Designing a minibinder against a Flavobacterium DUF1697 protein

Our target is a DUF1697 domain-containing protein from Flavobacterium.

Here is its sequence, which may cover just one domain: MYNHLVLLRGINVSGQKLIKMEELRNHLTDNGFQNVQTYIQSGNVFVTTAEADPNVVEQQVAALLLDKYGFQVTVVAISEAGLKKVFTNNPFLADAAIGLKQLYVAFLSEVPQQENVGKLDASFVHPDTFTMGDRALYLCYHNNAGNSKMTNNWIENRLKVTATSRNWNTVTKLVALFEARKG

The site combines loops, around N12 to S14, I40 to S42 and N144, with strand residues including R9, Y39, Y104 and T164 to N167. Helices contribute K101, A145, G146 and T170.

We start from this 64-residue minibinder: MEEKIQDLLGITEENFQEEVKEYVRKHATPEQMRELVKRFRKYPSEDGLYVAQTIEQYLKEIEQ

Here is the predicted structure of the unmutated complex.
């Protein structure tokens, strides 16, 4: 059995794509996922399943959500090992001048092509910065994140992959919840 | 205010909405709440959007 973190994008937004977390947990459980757990209503879902490949898991979850709710939900699934790698390898943590609230992670649906990584224009998003990780883009906002040119759409359009972002406090909590599931 | 609300995302699991509502009840006017909503709606993450929705819901509750 394998543990995955499943990230939903754009649910419960302005009265659209409404998903109650209890119903979500029950639906996934009724369809063969085990140990289904959610963290807050923004769509952080932990599952245990026989499928080892997170790309297959995200396809299965997307299909189950479409069947139950009748609308498409963008899904990014991450293995336990993948999340731990993201958590331990954030290069911005080495800079003591950077506060943790400046840090975000864009989780990517797949490893982007190197040609597309080269299209991330650092001067366009200045003073905000980014560093490419493994199926993740580490983000550091030096001003208000809500005013940045470094948006989710900019990331997706350049990398040609699906992305969904979480702040570092949430990433830290998700890792802690994953560790608690093992024990 | 903004930083304090962000801290709740890492601490609370099932009481997040009540913790946010209690914080803004104690520390913010309705005008300040509307400004926080605008700021969090522009955040590049699902976390920010969830915060904005929570504050918007509370505003509706107190304004009936």
């Amino acid at each position: 059995m394998y543990n995955h973190l499943v990230l939903l994008r754009g649910i419960n937004v302005s009265g659209q794509k409404l998903i109650k977390m209890e119903e979500l947990r029950n639906h996934l459980t009724d369809n063969g996922f085990q140990n289904v757990q959610t963290y807050i209503q923004s769509g952080n879902v932990f599952v245990t399943t026989a499928e080892a490949d997170p790309n297959v898991v995200e396809q299965q979850v997307a299909a189950l959500l479409l069947d139950k709710y009748g609308f498409q939900v963008t899904v990014v699934a991450i293995s336990e090992a993948g999340l731990k790698k993201v958590f331990t390898n954030n290069p911005f943590l080495a800079d003591a001048a950077i506060g943790l609230k400046q840090l975000y992670v864009a989780f990517l649906s797949e490893v982007p092509q190197q040609e597309n990584v080269g299209k991330l224009d650092a001067s366009f998003v200045h003073p905000d910065t980014f560093t490419m990780g493994d199926r993740a883009l580490y983000l550091c906002y030096h001003n208000n994140a809500g005013n940045s040119k470094m948006t989710n759409n900019w990331i997706e359009n350049r990398l040609k992959v699906t992305a969904t972002s979480r702040n570092w406090n949430t990433v830290t909590k998700l890792v802690a919840l994953f560790e608690a599931r093992k024990g | 205010m903004e930083e304090k609300i962000q801290d709740l995302l890492g601490i609370t699991e099932e009481n997040f909405q009540e913790e946010v509502k209690e914080y803004v009840r104690k520390h913010a006017t309705p005008e300040q709440m509307r400004e926080l909503v605008k700021r969090f709606r522009k955040y590049p993450s699902e976390d920010g959007l969830y915060v904005a929705q929570t504050i918007e819901q509370y505003l509706k509750e107190i304004e009936q």

All structures and binding effects here are computed, not measured. Each candidate is made from the best design so far, the baseline, and compared with it. Substitutions always refer to the binder.

We begin with T12→F/L49→Y, which is expected to reduce affinity. In the baseline, loop residue T12 makes a backbone hydrogen bond to target Y39, and L49 in helix 4 rests against target V13. Aromatic rings may be too bulky here, but the candidate has no reliable bound structure to check.

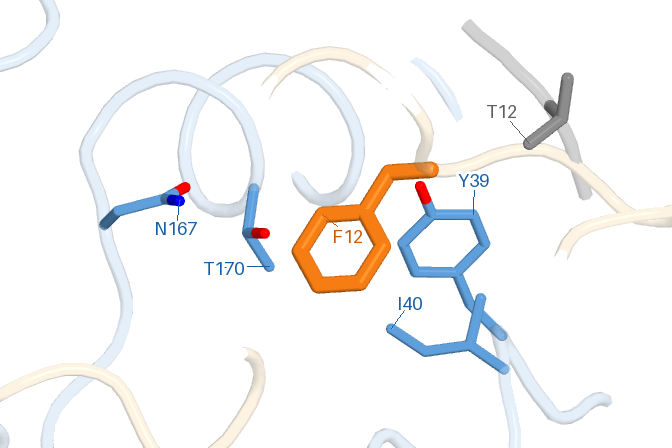
T12→F overlaid on the baseline pose near target Y39 and I40, with the old side chain gray, the new one orange and the target blue. These views use one predicted model apiece and draw its polar contacts as dashes; a bond that most other predictions lack is treated as absent in the text.

Next comes E13→L/Y50→N, and we expect reduced affinity. The binder's loop residue E13 lies against target Y39, while Y50 in helix 4 covers target I40 and Q41. The new contacts are uncertain, though asparagine offers much less packing surface than tyrosine.

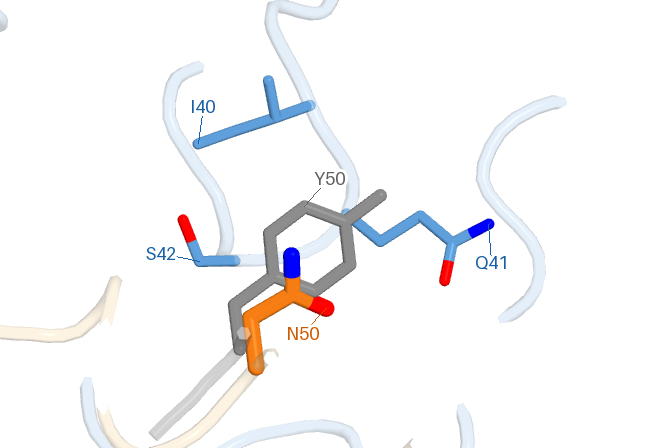
Y50→N beside target I40, Q41 and S42.

E3→D/Y50→S is also expected to reduce affinity. E3 in helix 1 only grazes target K101, so the likelier cost is losing the ring that meets target I40 and Q41. That remains an inference, since this candidate cannot be placed with confidence.

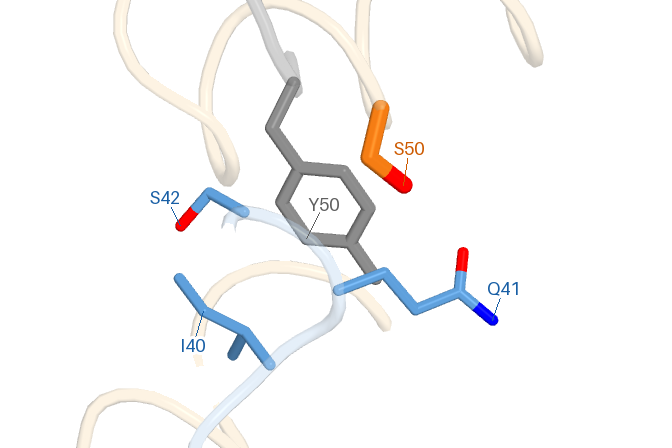
Y50→S overlaid on the baseline pose, with target I40, Q41 and S42.

With L9→M/T12→I, expected affinity falls. L9 in helix 1 just brushes target N167. Isoleucine keeps threonine's branching but lacks its hydroxyl, which might alter the loop that bonds to target Y39. Where either new side chain settles is unclear.

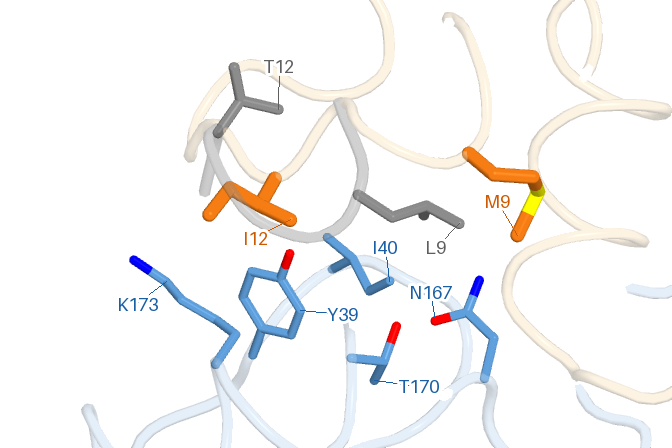
L9→M/T12→I overlaid on the baseline pose, near target Y39, N167 and T170.

The pair M33→A/Y50→Q is expected to reduce affinity. M33 in helix 3 has no lasting target contact, although trimming it could loosen the binder's own fold. Glutamine is flexible and polar, perhaps a poor replacement for a ring against target I40. No dependable pose emerges to separate these explanations.

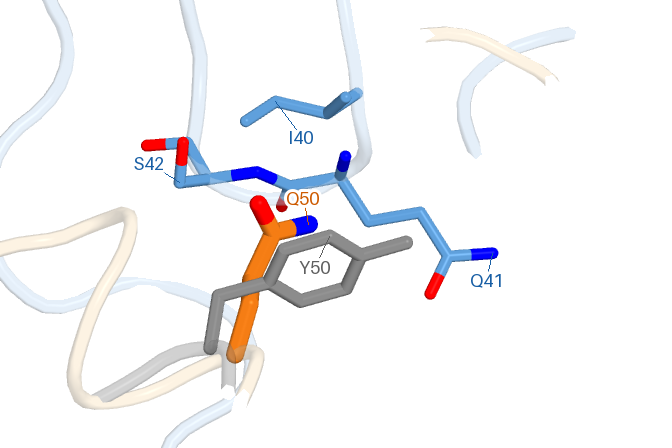
Y50→Q overlaid on the baseline pose, beside target I40, Q41 and S42.

Near the start of helix 1, E2→Y/E3→Q brings an expected reduction in affinity. The two glutamates merely skim target N144 and K101, respectively, and their replacements cannot be reliably located. Negative charge is lost, but such light contacts do not explain the result.

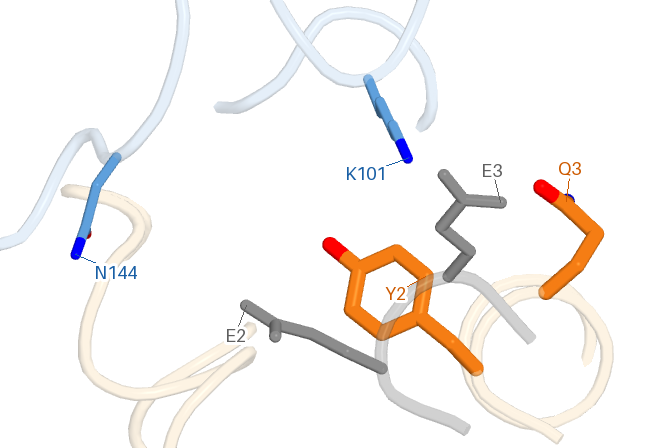
E2→Y/E3→Q with target K101 and N144.

Now take I11→D/P44→L, which is expected to reduce affinity. Both positions lie in binder loops. I11 has no steady partner on the target, whereas P44 nestles against target Y104, Y141 and A145. The new arrangement is uncertain. Losing proline's compact, rigid ring could hurt, as could putting a charge in place of isoleucine.

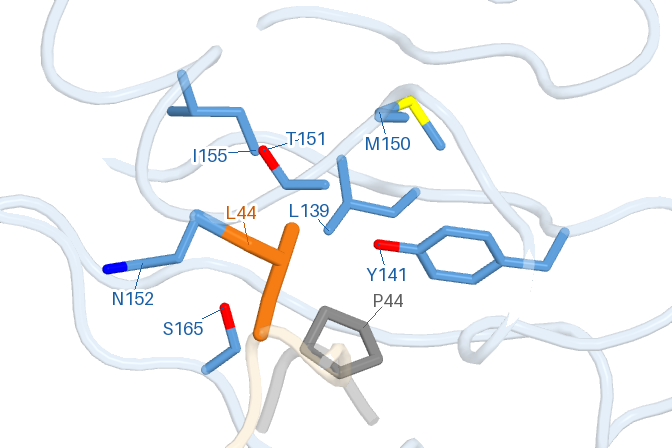
P44→L with target Y141, M150 and S165 among the surrounding residues.

For E2→R/L49→I, the prediction is reduced affinity. One substitution reverses a charge at the rim, near target N144. The other moves a branch closer to the backbone, which suits helices less well and might disturb packing against target V13. Neither gets a trustworthy placement.

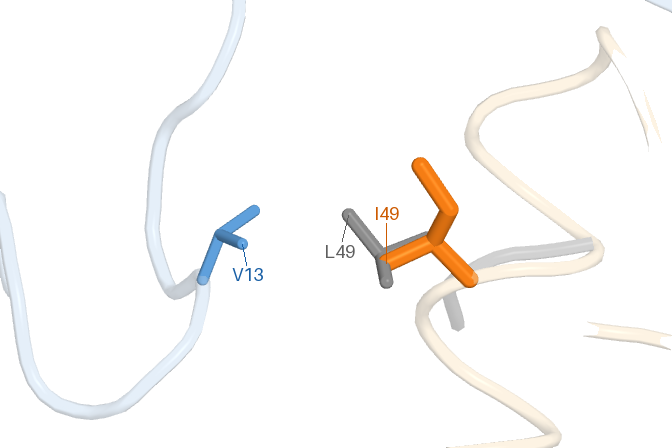
L49→I next to target V13.

P44→S/D47→N is expected to reduce affinity too. D47 in helix 4 hydrogen-bonds to target T170 and the backbone of target N167. Asparagine keeps its size but loses the charge, while serine removes the proline ring from beside target Y104 and Y141. Either could matter, and the binding geometry is unresolved.

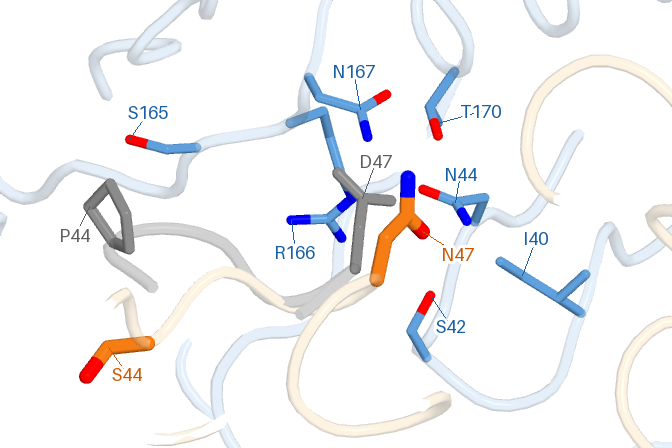
P44→S/D47→N overlaid on the baseline pose, near target S165, R166, N167 and T170.

Now take G48→A/Q53→F, both in helix 4. This candidate is expected to enhance affinity greatly. Q53 hydrogen-bonds to the backbone of target N12, whereas F53 spreads across target N12, V13, S14 and L18, suggesting that this loop welcomes a broad nonpolar face. Position 48 has no steady target contact before or after, but alanine may stabilize the helix, so we cannot divide the credit.

Elsewhere, binder G10 gains a backbone hydrogen bond to target Y39, binder F16 meets target I40, and binder Y43 bonds to target N144. Binder R41 and S45 lose their contacts with target S14 and S165, respectively. Both substitutions enter the baseline.

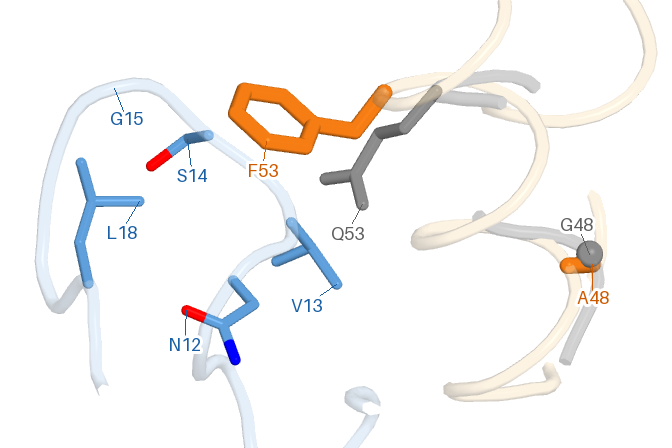
G48→A/Q53→F with target N12, V13, S14 and L18.

On that background, E46→R/F53→M is expected to reduce affinity sharply. E46 in helix 4 lies against target R9 and R166, forms a salt bridge with the latter, and hydrogen-bonds to target T164 and the backbones of target G10 and S165. Arginine would bring positive charge to an already positive patch, and methionine gives up the ring against the target loop. Both are plausible costs, though no convincing pose is found.

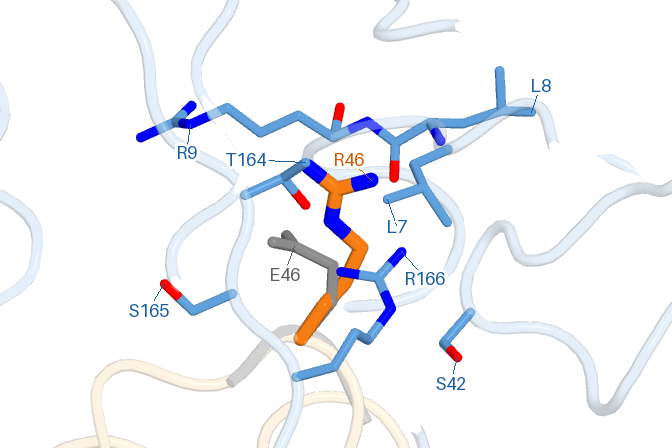
E46→R overlaid on the baseline pose, among target R9, T164, S165 and R166.

D7→S/E46→Y also gives a large expected reduction in affinity. Each substitution removes an acid from a salt bridge: D7 in helix 1 pairs with target K101, and E46 with target R166. We cannot say where the replacements sit, but neither can supply that charge pairing.

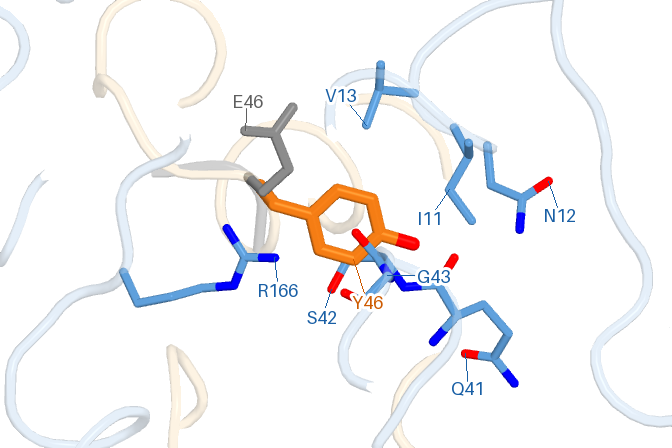
E46→Y overlaid on the baseline pose, near target N12, Q41, S42 and R166.

With S45→V/D47→Y, expected affinity drops steeply. Loop residue S45 touches target Y104 and R166. In this baseline, D47 contacts target I40, hydrogen-bonds to target S42, N44 and T170, and forms a salt bridge with target R166. Larger, less polar side chains may disrupt this network, although their positions are uncertain.

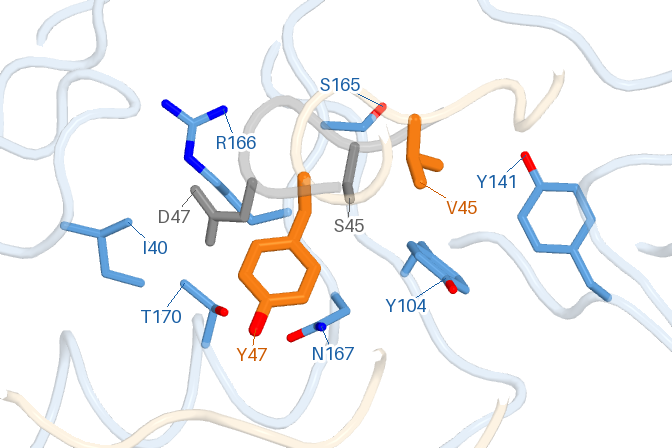
S45→V/D47→Y with target Y104, R166, N167 and T170.

Next is K4→M/D47→E, which is expected to enhance affinity substantially. Position 4 in helix 1 makes no consistent target contact in either form. Glutamate keeps the charge at 47 and adds a carbon of reach. It gives up aspartate's contacts with target I40, S42 and N44 and the salt bridge, but keeps the bond to target T170. It now lies along target R166 and N167, bonding to both the backbone and side chain of N167. The longer acid may fit this strand better, although it is not tested alone.

Meanwhile, binder E14 meets target Y39 and binder S45 regains target S165. The links from binder D7 to target K101 and from binder G10 to target Y39 disappear. We carry both substitutions forward.

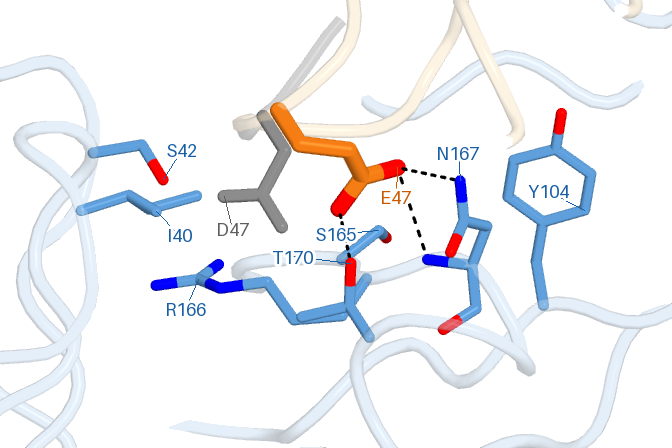
D47→E with target S42, R166, N167 and T170.

For T12→P/E47→D, we expect greatly reduced affinity. Proline has no backbone amide hydrogen, and the bond from position 12 to target Y39 is lost. Binder E13 also replaces E14 against that tyrosine. Aspartate retains most of glutamate's contacts but misses the side-chain bond to target N167. This fits a preference for the longer acid, though proline could account for much of the loss.

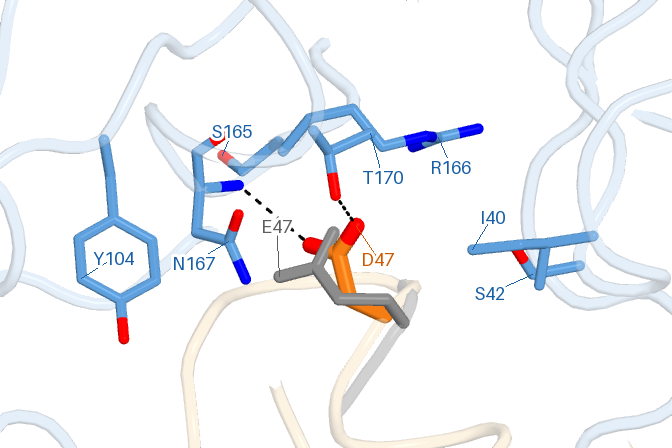
E47→D with target S42, R166, N167 and T170.

The best design overall therefore carries K4→M/D47→E/G48→A/Q53→F. Its interface is confidently predicted, and its expected affinity is far above that of the start.

Here is its sequence: MEEMIQDLLGITEENFQEEVKEYVRKHATPEQMRELVKRFRKYPSEEALYVAFTIEQYLKEIEQ

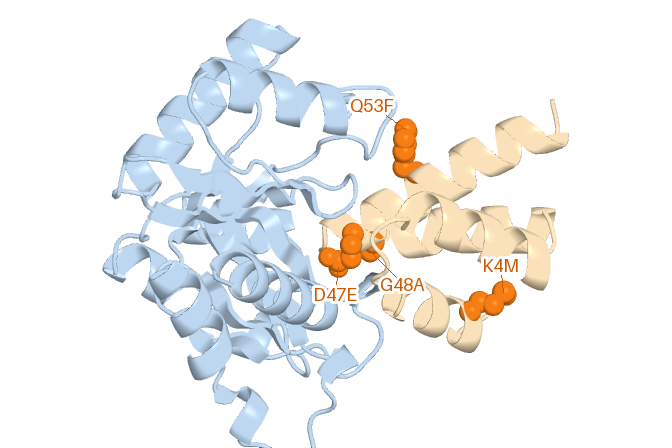
The final complex, with the target pale blue, the binder pale orange and the substituted side chains as orange spheres.

So what does this target want? The predictions favor two glutamates in binder helix 4: E46 against target R9 and R166, and E47 reaching target N167 and T170. Further along, they favor leucine at 49 against target V13, tyrosine at 50 beside target Q41, and phenylalanine at 53 across target N12 to S14. Binder A48 and M4 accompany the predicted gains, but their own contributions are unknown.

Around that helix, the predictions favor keeping a compact P44 and a small S45 against target Y104, and T12 with its backbone bond to target Y39. They argue against removing either central acid, replacing Y50 with smaller polar residues, or putting proline or larger hydrophobic residues at 12. Because every candidate changes two positions, each of these preferences remains an inference.